Substitutions in an antibody Fv directed at a putative peptidoglycan-binding domain

The target was a putative peptidoglycan binding domain-containing protein from Eubacteriales.

Target sequence: MVCRRRILRIGNWGDDVAILQNTLASLDYYTGPIDGIFGPLTRQAVMRLQADNGLVPDGIVGPLTYNVIDQLVP

Starting Fv, with heavy (HC) and light (LC) chains each numbered sequentially: VH: QVQLVQSGAEVKKPGASVKVSCKAFGYTFTDYFIHWVRQAPGQGLEWVGWIYLEYGDANYAQKFQGRVTMTRDTSISTAYMELSRLRSDDTAVYYCARAELGSTSPDIWGQGTMVTVSS VL: DIQMTQSPSSVSASVGDRVTIACRASESVDKQLNWYQQRPGKAPQLLIYAASKLQSGVPSRFSGSGSGTDFTLTINSLQPEDFATYYCQQDYDDEDTFGGGTKLEIK

The two are predicted to dock like this:
């Protein structure tokens, strides 16, 4: 069961951030460590993904960004 | 040692604005957050928001959206909180507190700034 | 936002006692729960972060436990300097929230 996914942004940490980093790496947006810490490199990767997909590139993973990520990952 | 020093006490009239400063001393990485937390007399702690110093990204409690602005000047290691349209229930001690990236738990606190709003 | 409920609101105890303070979140905050101590007239001081991790310099008589919605701060063998107000705080959601506080008083 997938409960509500929290909004992820700079400063967040945990397993969901590590999963996000792995996903961004598999999509060729992220080249930093998979450390579960949402830092500057993770923020940059999210902003680039958002821009490429017609979202506001605010670096914040909310429902719209999660939806894009879900559609891009097989 | 790292230390946060806040600006002095303020007395304001309802409807005015106040801007409180928080200057960091000692060794400081750009990967820090400054949280703002207030405490009305005899009351508990209330989170106002945070600012991430390197990018200036800010996040505010819903209660303060539209009335609070958090900024920083990285050249002098100083964060600011400005609260507008003051009313008497904004009377409180306002604290700044530092949190490291990878931990959003404030570990270093400023001394607090008393803001009194009275007619 | 996620509401944090502390209980009790105050507790009287003696030096040497063991005290537990509870904090309940309205929704899961995983392990992102912090505990602070505030002595009268002073800024708060971080005691416990990530539910159970002791901040550097905090005595080992303080411990935290819990995950999800239910959390506990335990103080073993109270010392005179431990009489203060204690706050829990979640930093999981995009809006941090504090509990209402628990005042620990000398009996």
């Amino acid at each position: 069961m997938v409960c509500r996914r929290r909004i992820l942004r700079i400063g967040n940490w945990g397993d969901d951030v590590a999963i996000l980093q792995n996903t961004l790496a598999s999509l060729d947006y992220y080249t930093g460590p998979i450390d579960g810490i949402f830092g500057p490199l993770t923020r940059q990767a999210v902003m680039r993904l958002q821009a490429d997909n017609g979202l506001v590139p605010d670096g914040i993973v909310g429902p719209l960004t999660y939806n894009v990520i879900d559609q891009l990952v097989p | 040692q790292v230390q946060l020093v806040q600006s002095g006490a303020e007395v304001k009239k309802p409807g005015a604005s106040v801007k409180v400063s928080c200057k960091a001393f000692g060794y400081t990485f750009t990967d820090y957050f400054i949280h703002w937390v207030r405490q009305a007399p005899g009351q508990g702690l209330e989170w106002v928001g945070w600012i991430y110093l390197e990018y200036g990204d800010a996040n505010y409690a819903q209660k303060f959206q539209g009335r609070v602005t958090m900024t920083r000047d990285t050249s002098i290691s100083t964060a600011y909180m400005e609260l507008s349209r003051l009313r008497s229930d904004d009377t409180a001690v306002y604290y700044c507190a530092r949190a490291e990236l990878g931990s959003t738990s404030p570990d270093i606190w400023g001394q607090g700034t008393m803001v009194t709003v009275s007619s | 936002d996620i509401q944090m409920t502390q209980s009790p609101s105050s507790v009287s105890a003696s030096v040497g006692d063991r005290v537990t303070i509870a904090c309940r979140a309205s929704e899961s905050v995983d392990k992102q729960l912090n505990w602070y101590q505030q002595r009268p007239g002073k800024a708060p001081q971080l005691l416990i972060y990530a539910a159970s991790k002791l901040q550097s310099g905090v005595p080992s008589r303080f411990s935290g436990s819990g995950s999800g919605t239910d959390f506990t701060l335990t103080i073993n063998s109270l010392q005179p300097e431990d009489f203060a107000t204690y706050y829990c705080q979640q930093d999981y959601d995009d809006e941090d929230t504090f509990g209402g506080g628990t005042k620990l008083e000398i009996k």

All structures and binding outcomes described here were predicted by computation, and none was measured experimentally.

(1) LC Q32H was predicted to be beneficial. In CDR-L1, glutamine had hydrogen-bonded to target R6 and rested against target W13. Histidine gave up the arginine bond but kept the packing and hydrogen-bonded to the tryptophan, including its backbone. This closer engagement probably explained the gain, and the mutant became the current lead.

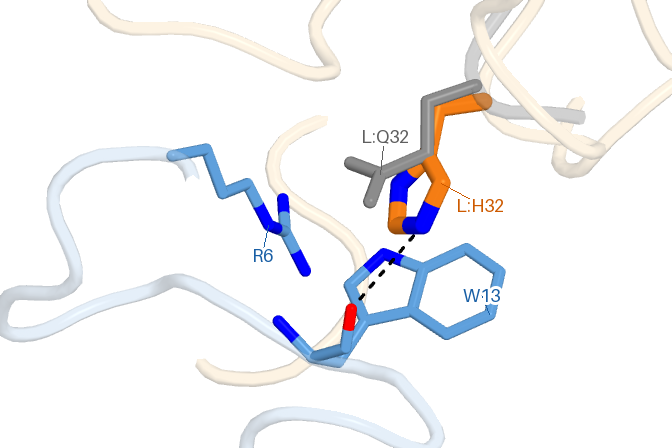
LC Q32H beside target R6 and W13, with the old side chain gray, the new one orange and target residues blue. These views use one predicted model apiece and draw its polar contacts as dashes; some don't hold up in repeat predictions, and the text doesn't count them.

(2) With HC Y52H and HC D57N, the modelled interface deteriorated sharply. These CDR-H2 positions had supplied packing against target I10 and a salt bridge to target R43, respectively. The mutant could not be placed reliably, so the smaller ring and missing charge remained only possible causes.

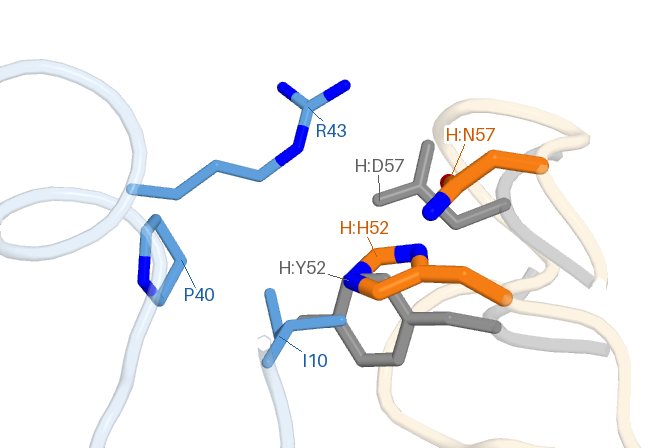
HC Y52H and HC D57N superimposed on the earlier design's pose, near target I10, P40 and R43.

(3) The pairing of HC D57E and LC H32G came out behind in the prediction. Glutamate preserved the salt bridge to target R43, whereas glycine, lacking a side chain, scarcely reached target W13. Losing the histidine's bonds and packing seemed the likelier cause, although HC contacts around target R9 and I10 also shifted.

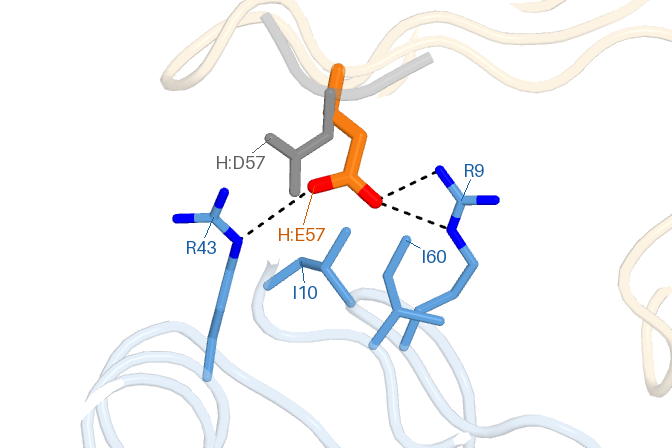
HC D57E with target R9, I10, R43 and I60.

(4) LC H32L alone was expected to hurt. Leucine still lay against target W13, but its side chain could form neither of the histidine's hydrogen bonds. Hydrophobic contact was apparently insufficient here, even with a salt bridge gained between LC E27 and target R4, and histidine was retained.

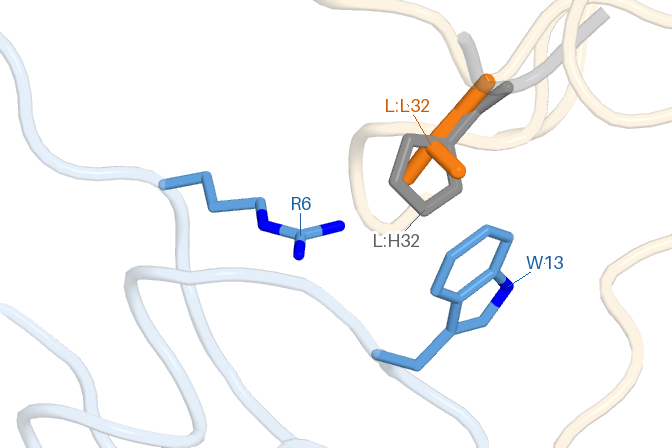
LC H32L next to target R6 and W13.

(5) When HC D57E was combined with HC T104N, the modelled interaction got stronger. The longer acid bridged target R9 as well as R43, while asparagine in CDR-H3 only grazed target G11, where threonine had packed. HC S103 also gained a backbone hydrogen bond to target W13. Reaching both arginines plausibly helped, though neither substitution was tested alone. Both entered the current lead.

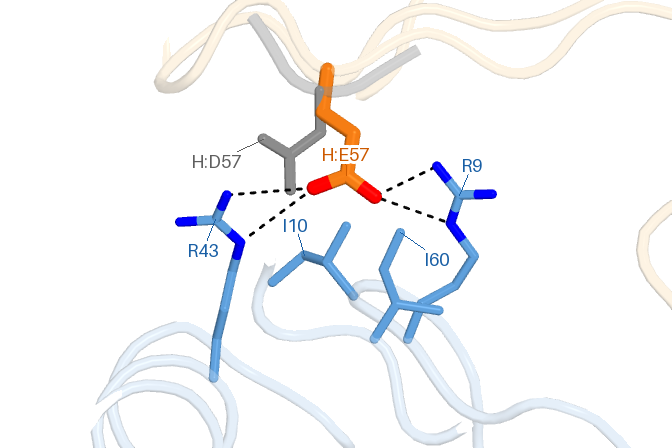
HC D57E among target R9, I10, R43 and I60.

(6) HC S103F improved the modelled interface and was carried forward. Phenylalanine kept the backbone hydrogen bond that serine had made to target W13 and added packing against that residue. The broad indole of tryptophan suits an aromatic neighbour, which probably accounted for the benefit.

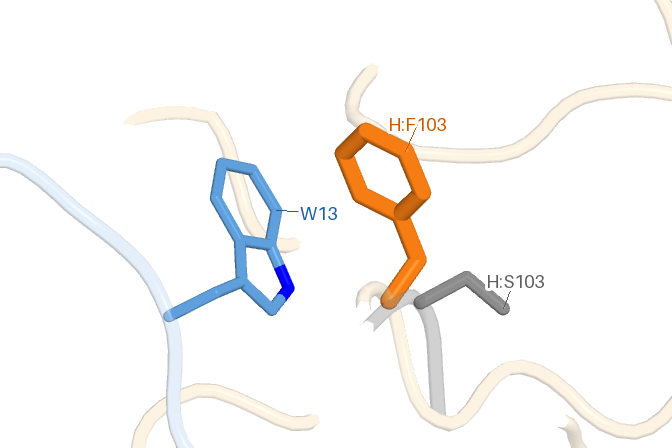
HC S103F alongside target W13.

(7) Together, LC H32M and LC A50M were predicted to be strongly deleterious. Both methionines touched target W13, as their predecessors had, and LC M32 also reached target R6. However, the tryptophan lost its hydrogen bonds to both LC H32 and the HC F103 backbone. Two long nonpolar side chains may have crowded this site.

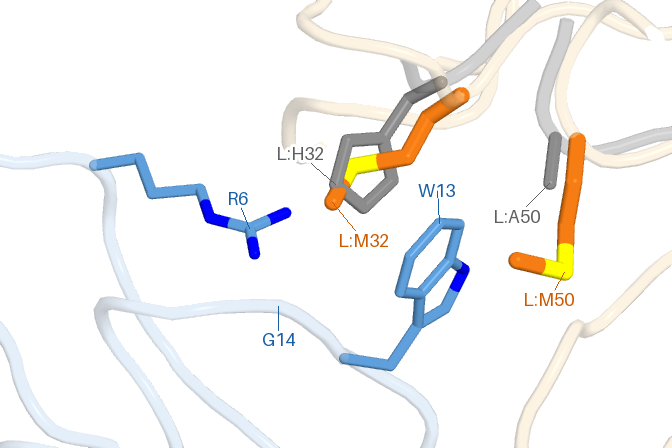
LC H32M and LC A50M with target R6, W13 and G14.

(8) The mutant carrying HC Y55I and LC D91Q came out ahead in the prediction and became the current lead. Isoleucine preserved the tyrosine's packing against target R43, and nearby HC Y52 gained contact with target P40. In CDR-L3, glutamine brushed target R6, whereas aspartate had lacked a stable partner. These modest changes did not reveal which substitution mattered.

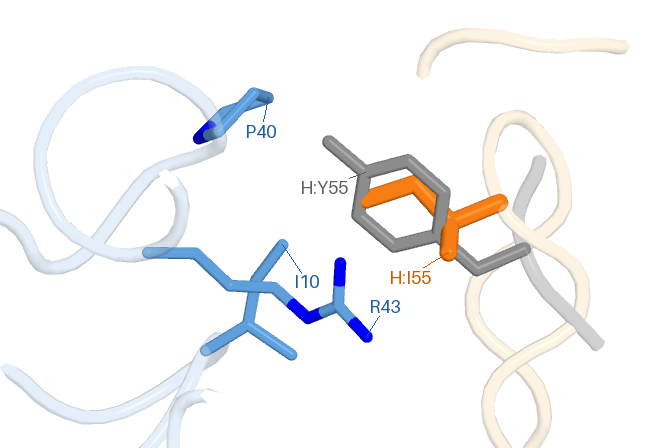
HC Y55I near target I10, P40 and R43.

(9) After HC F33D and HC L101N, the modelled interaction became much weaker. The CDR-H1 phenylalanine had covered target I10 and G11, and the CDR-H3 leucine had lain against target I37 and G39. Neither replacement held a lasting contact. These isoleucine and glycine surfaces appeared to need nonpolar partners, though the two losses could not be separated.

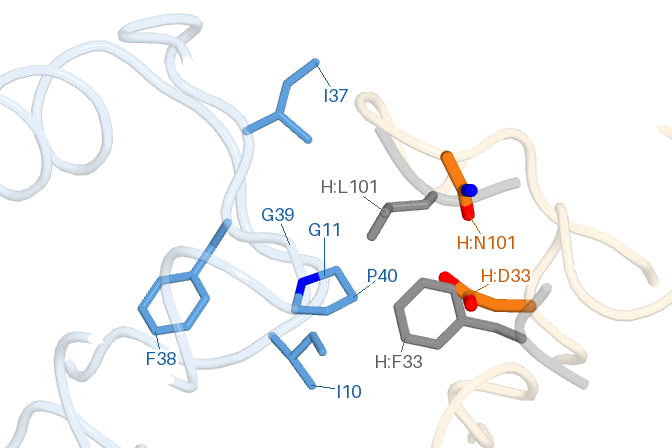
HC F33D and HC L101N with target I10, G11 and I37 through P40.

(10) HC W50D with HC N104Q was expected to hurt. Aspartate abandoned the tryptophan's packing against target R9 and I10, while glutamine lay against target G11 as asparagine had. Removal of the large ring was the more visible change, but this pair could not establish it as the cause.

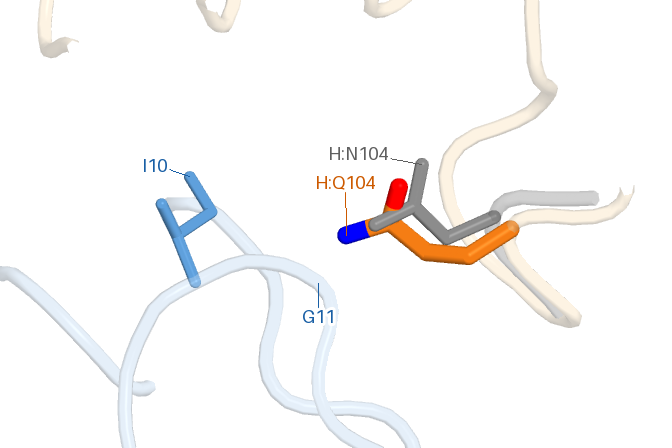
HC N104Q beside target I10 and G11.

(11) HC A58E was predicted to be neutral and was not adopted. A marginal CDR-H2 contact with target R9 became a backbone hydrogen bond, and HC E57 gained packing against target I10. The added carboxylate formed no salt bridge, perhaps explaining why it offered no advantage.

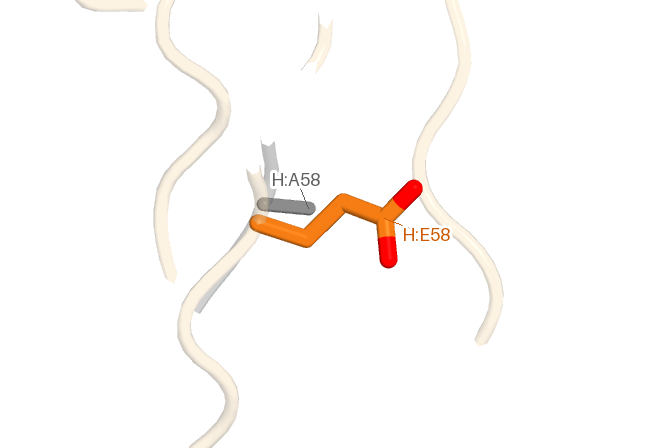
HC A58E, with no target residue near enough to be drawn.

(12) The modelled interface deteriorated with HC E57R and HC N59F. Arginine removed the salt bridges to target R9 and R43 and placed a positive charge near the latter. Phenylalanine packed against target R9 and I60 but lacked the asparagine's hydrogen bond to R9. Charge repulsion and lost polar contacts probably outweighed the added packing.

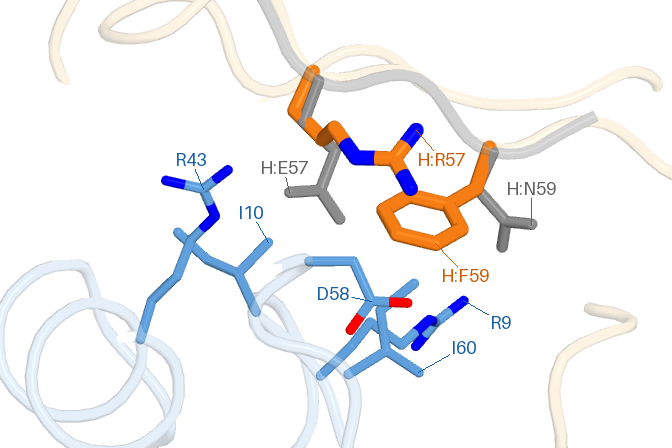
HC E57R and HC N59F among target R9, I10, R43, D58 and I60.

(13) HC F33Y came out behind in the prediction. Tyrosine stayed against target G11 and hydrogen-bonded to its backbone, but lost the phenylalanine's contact with target I10. Accommodating the hydroxyl may have displaced the ring, suggesting that nonpolar packing was worth more here than another hydrogen bond.

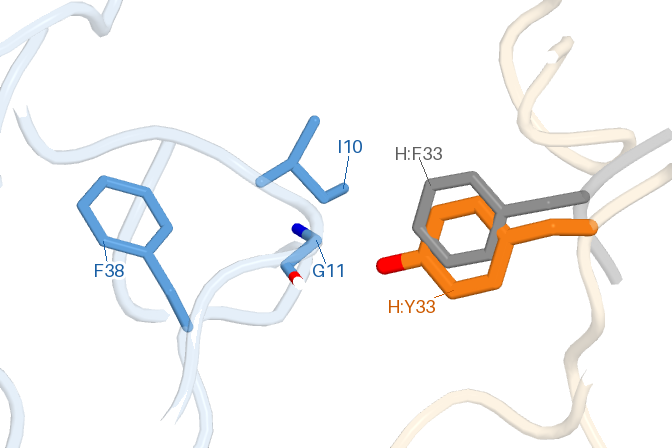
HC F33Y with target I10, G11 and F38.

(14) LC Q91Y was predicted to be highly deleterious. Glutamine had only skimmed target R6, whereas tyrosine pressed against target W13, and LC H32 lost a hydrogen bond to that tryptophan. As with the paired methionines, extra bulk seemed to disturb an already favorable arrangement.

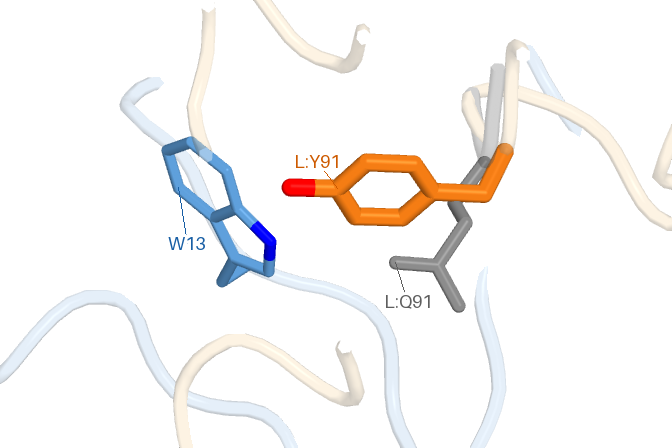
LC Q91Y next to target W13.

(15) With HC I55Q and HC N59Y, the modelled interaction got weaker. Glutamine exchanged the isoleucine's packing against target R43 for glancing contacts with target I10, P40 and R43. Tyrosine still lay against target R9, but that arginine lost both its hydrogen bond to HC N59 and its salt bridge to HC E57. Either substitution could have been responsible.

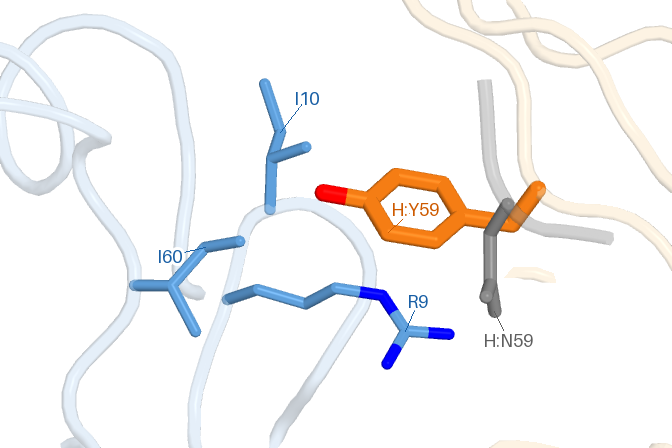
HC N59Y near target R9, I10 and I60.

(16) HC W50D with HC N59Q came out about level in the prediction, leaving the current lead unchanged. Aspartate again lost the tryptophan's packing, and glutamine touched target R9 without the asparagine's hydrogen bond. HC N104 gained a bond to the target G11 backbone. Either the other changes compensated, or the tryptophan was dispensable and HC N104Q had contributed to the setback in mutant 10.

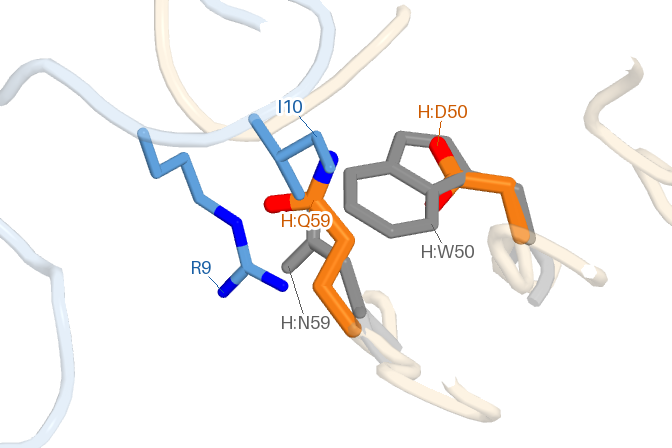
HC W50D and HC N59Q with target R9 and I10.

The best design overall was mutant 8, which carried HC Y55I, D57E, S103F and T104N together with LC Q32H and D91Q. It came out far ahead of the starting Fv in the prediction, and its interface was modelled with confidence.

Final sequence: VH: QVQLVQSGAEVKKPGASVKVSCKAFGYTFTDYFIHWVRQAPGQGLEWVGWIYLEIGEANYAQKFQGRVTMTRDTSISTAYMELSRLRSDDTAVYYCARAELGFNSPDIWGQGTMVTVSS VL: DIQMTQSPSSVSASVGDRVTIACRASESVDKHLNWYQQRPGKAPQLLIYAASKLQSGVPSRFSGSGSGTDFTLTINSLQPEDFATYYCQQQYDDEDTFGGGTKLEIK

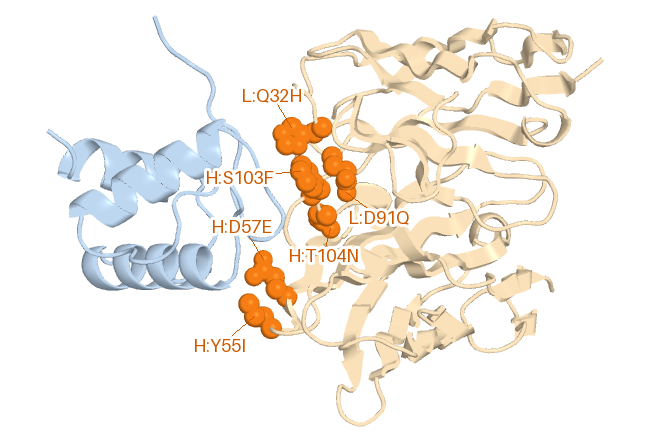
The whole final complex, with the target pale blue, the binder pale orange and side chains that differ from the start shown as orange spheres.

The predictions favored a binder that combined hydrogen bonds with packing around target W13, using histidine at LC 32 and phenylalanine at HC 103, with a small residue retained at LC 50. Target R9 and R43 were best served by glutamate at HC 57, long enough to reach both, accompanied by a hydrogen-bonding asparagine at HC 59 and a nonpolar isoleucine at HC 55. The target surface formed by I10, G11, I37, G39 and P40 appeared to prefer hydrophobic or aromatic cover from HC F33, Y52 and L101, while the need for HC W50 remained uncertain. LC Y92 engaged target R6 but was never varied.

The predictions disfavored replacing LC H32 with a side chain unable to hydrogen-bond, placing a bulky ring at LC 91, and adding polarity at HC 33. Paired substitutions also argued against removing or reversing the charge at HC 57. New contacts tended not to pay when they displaced existing ones.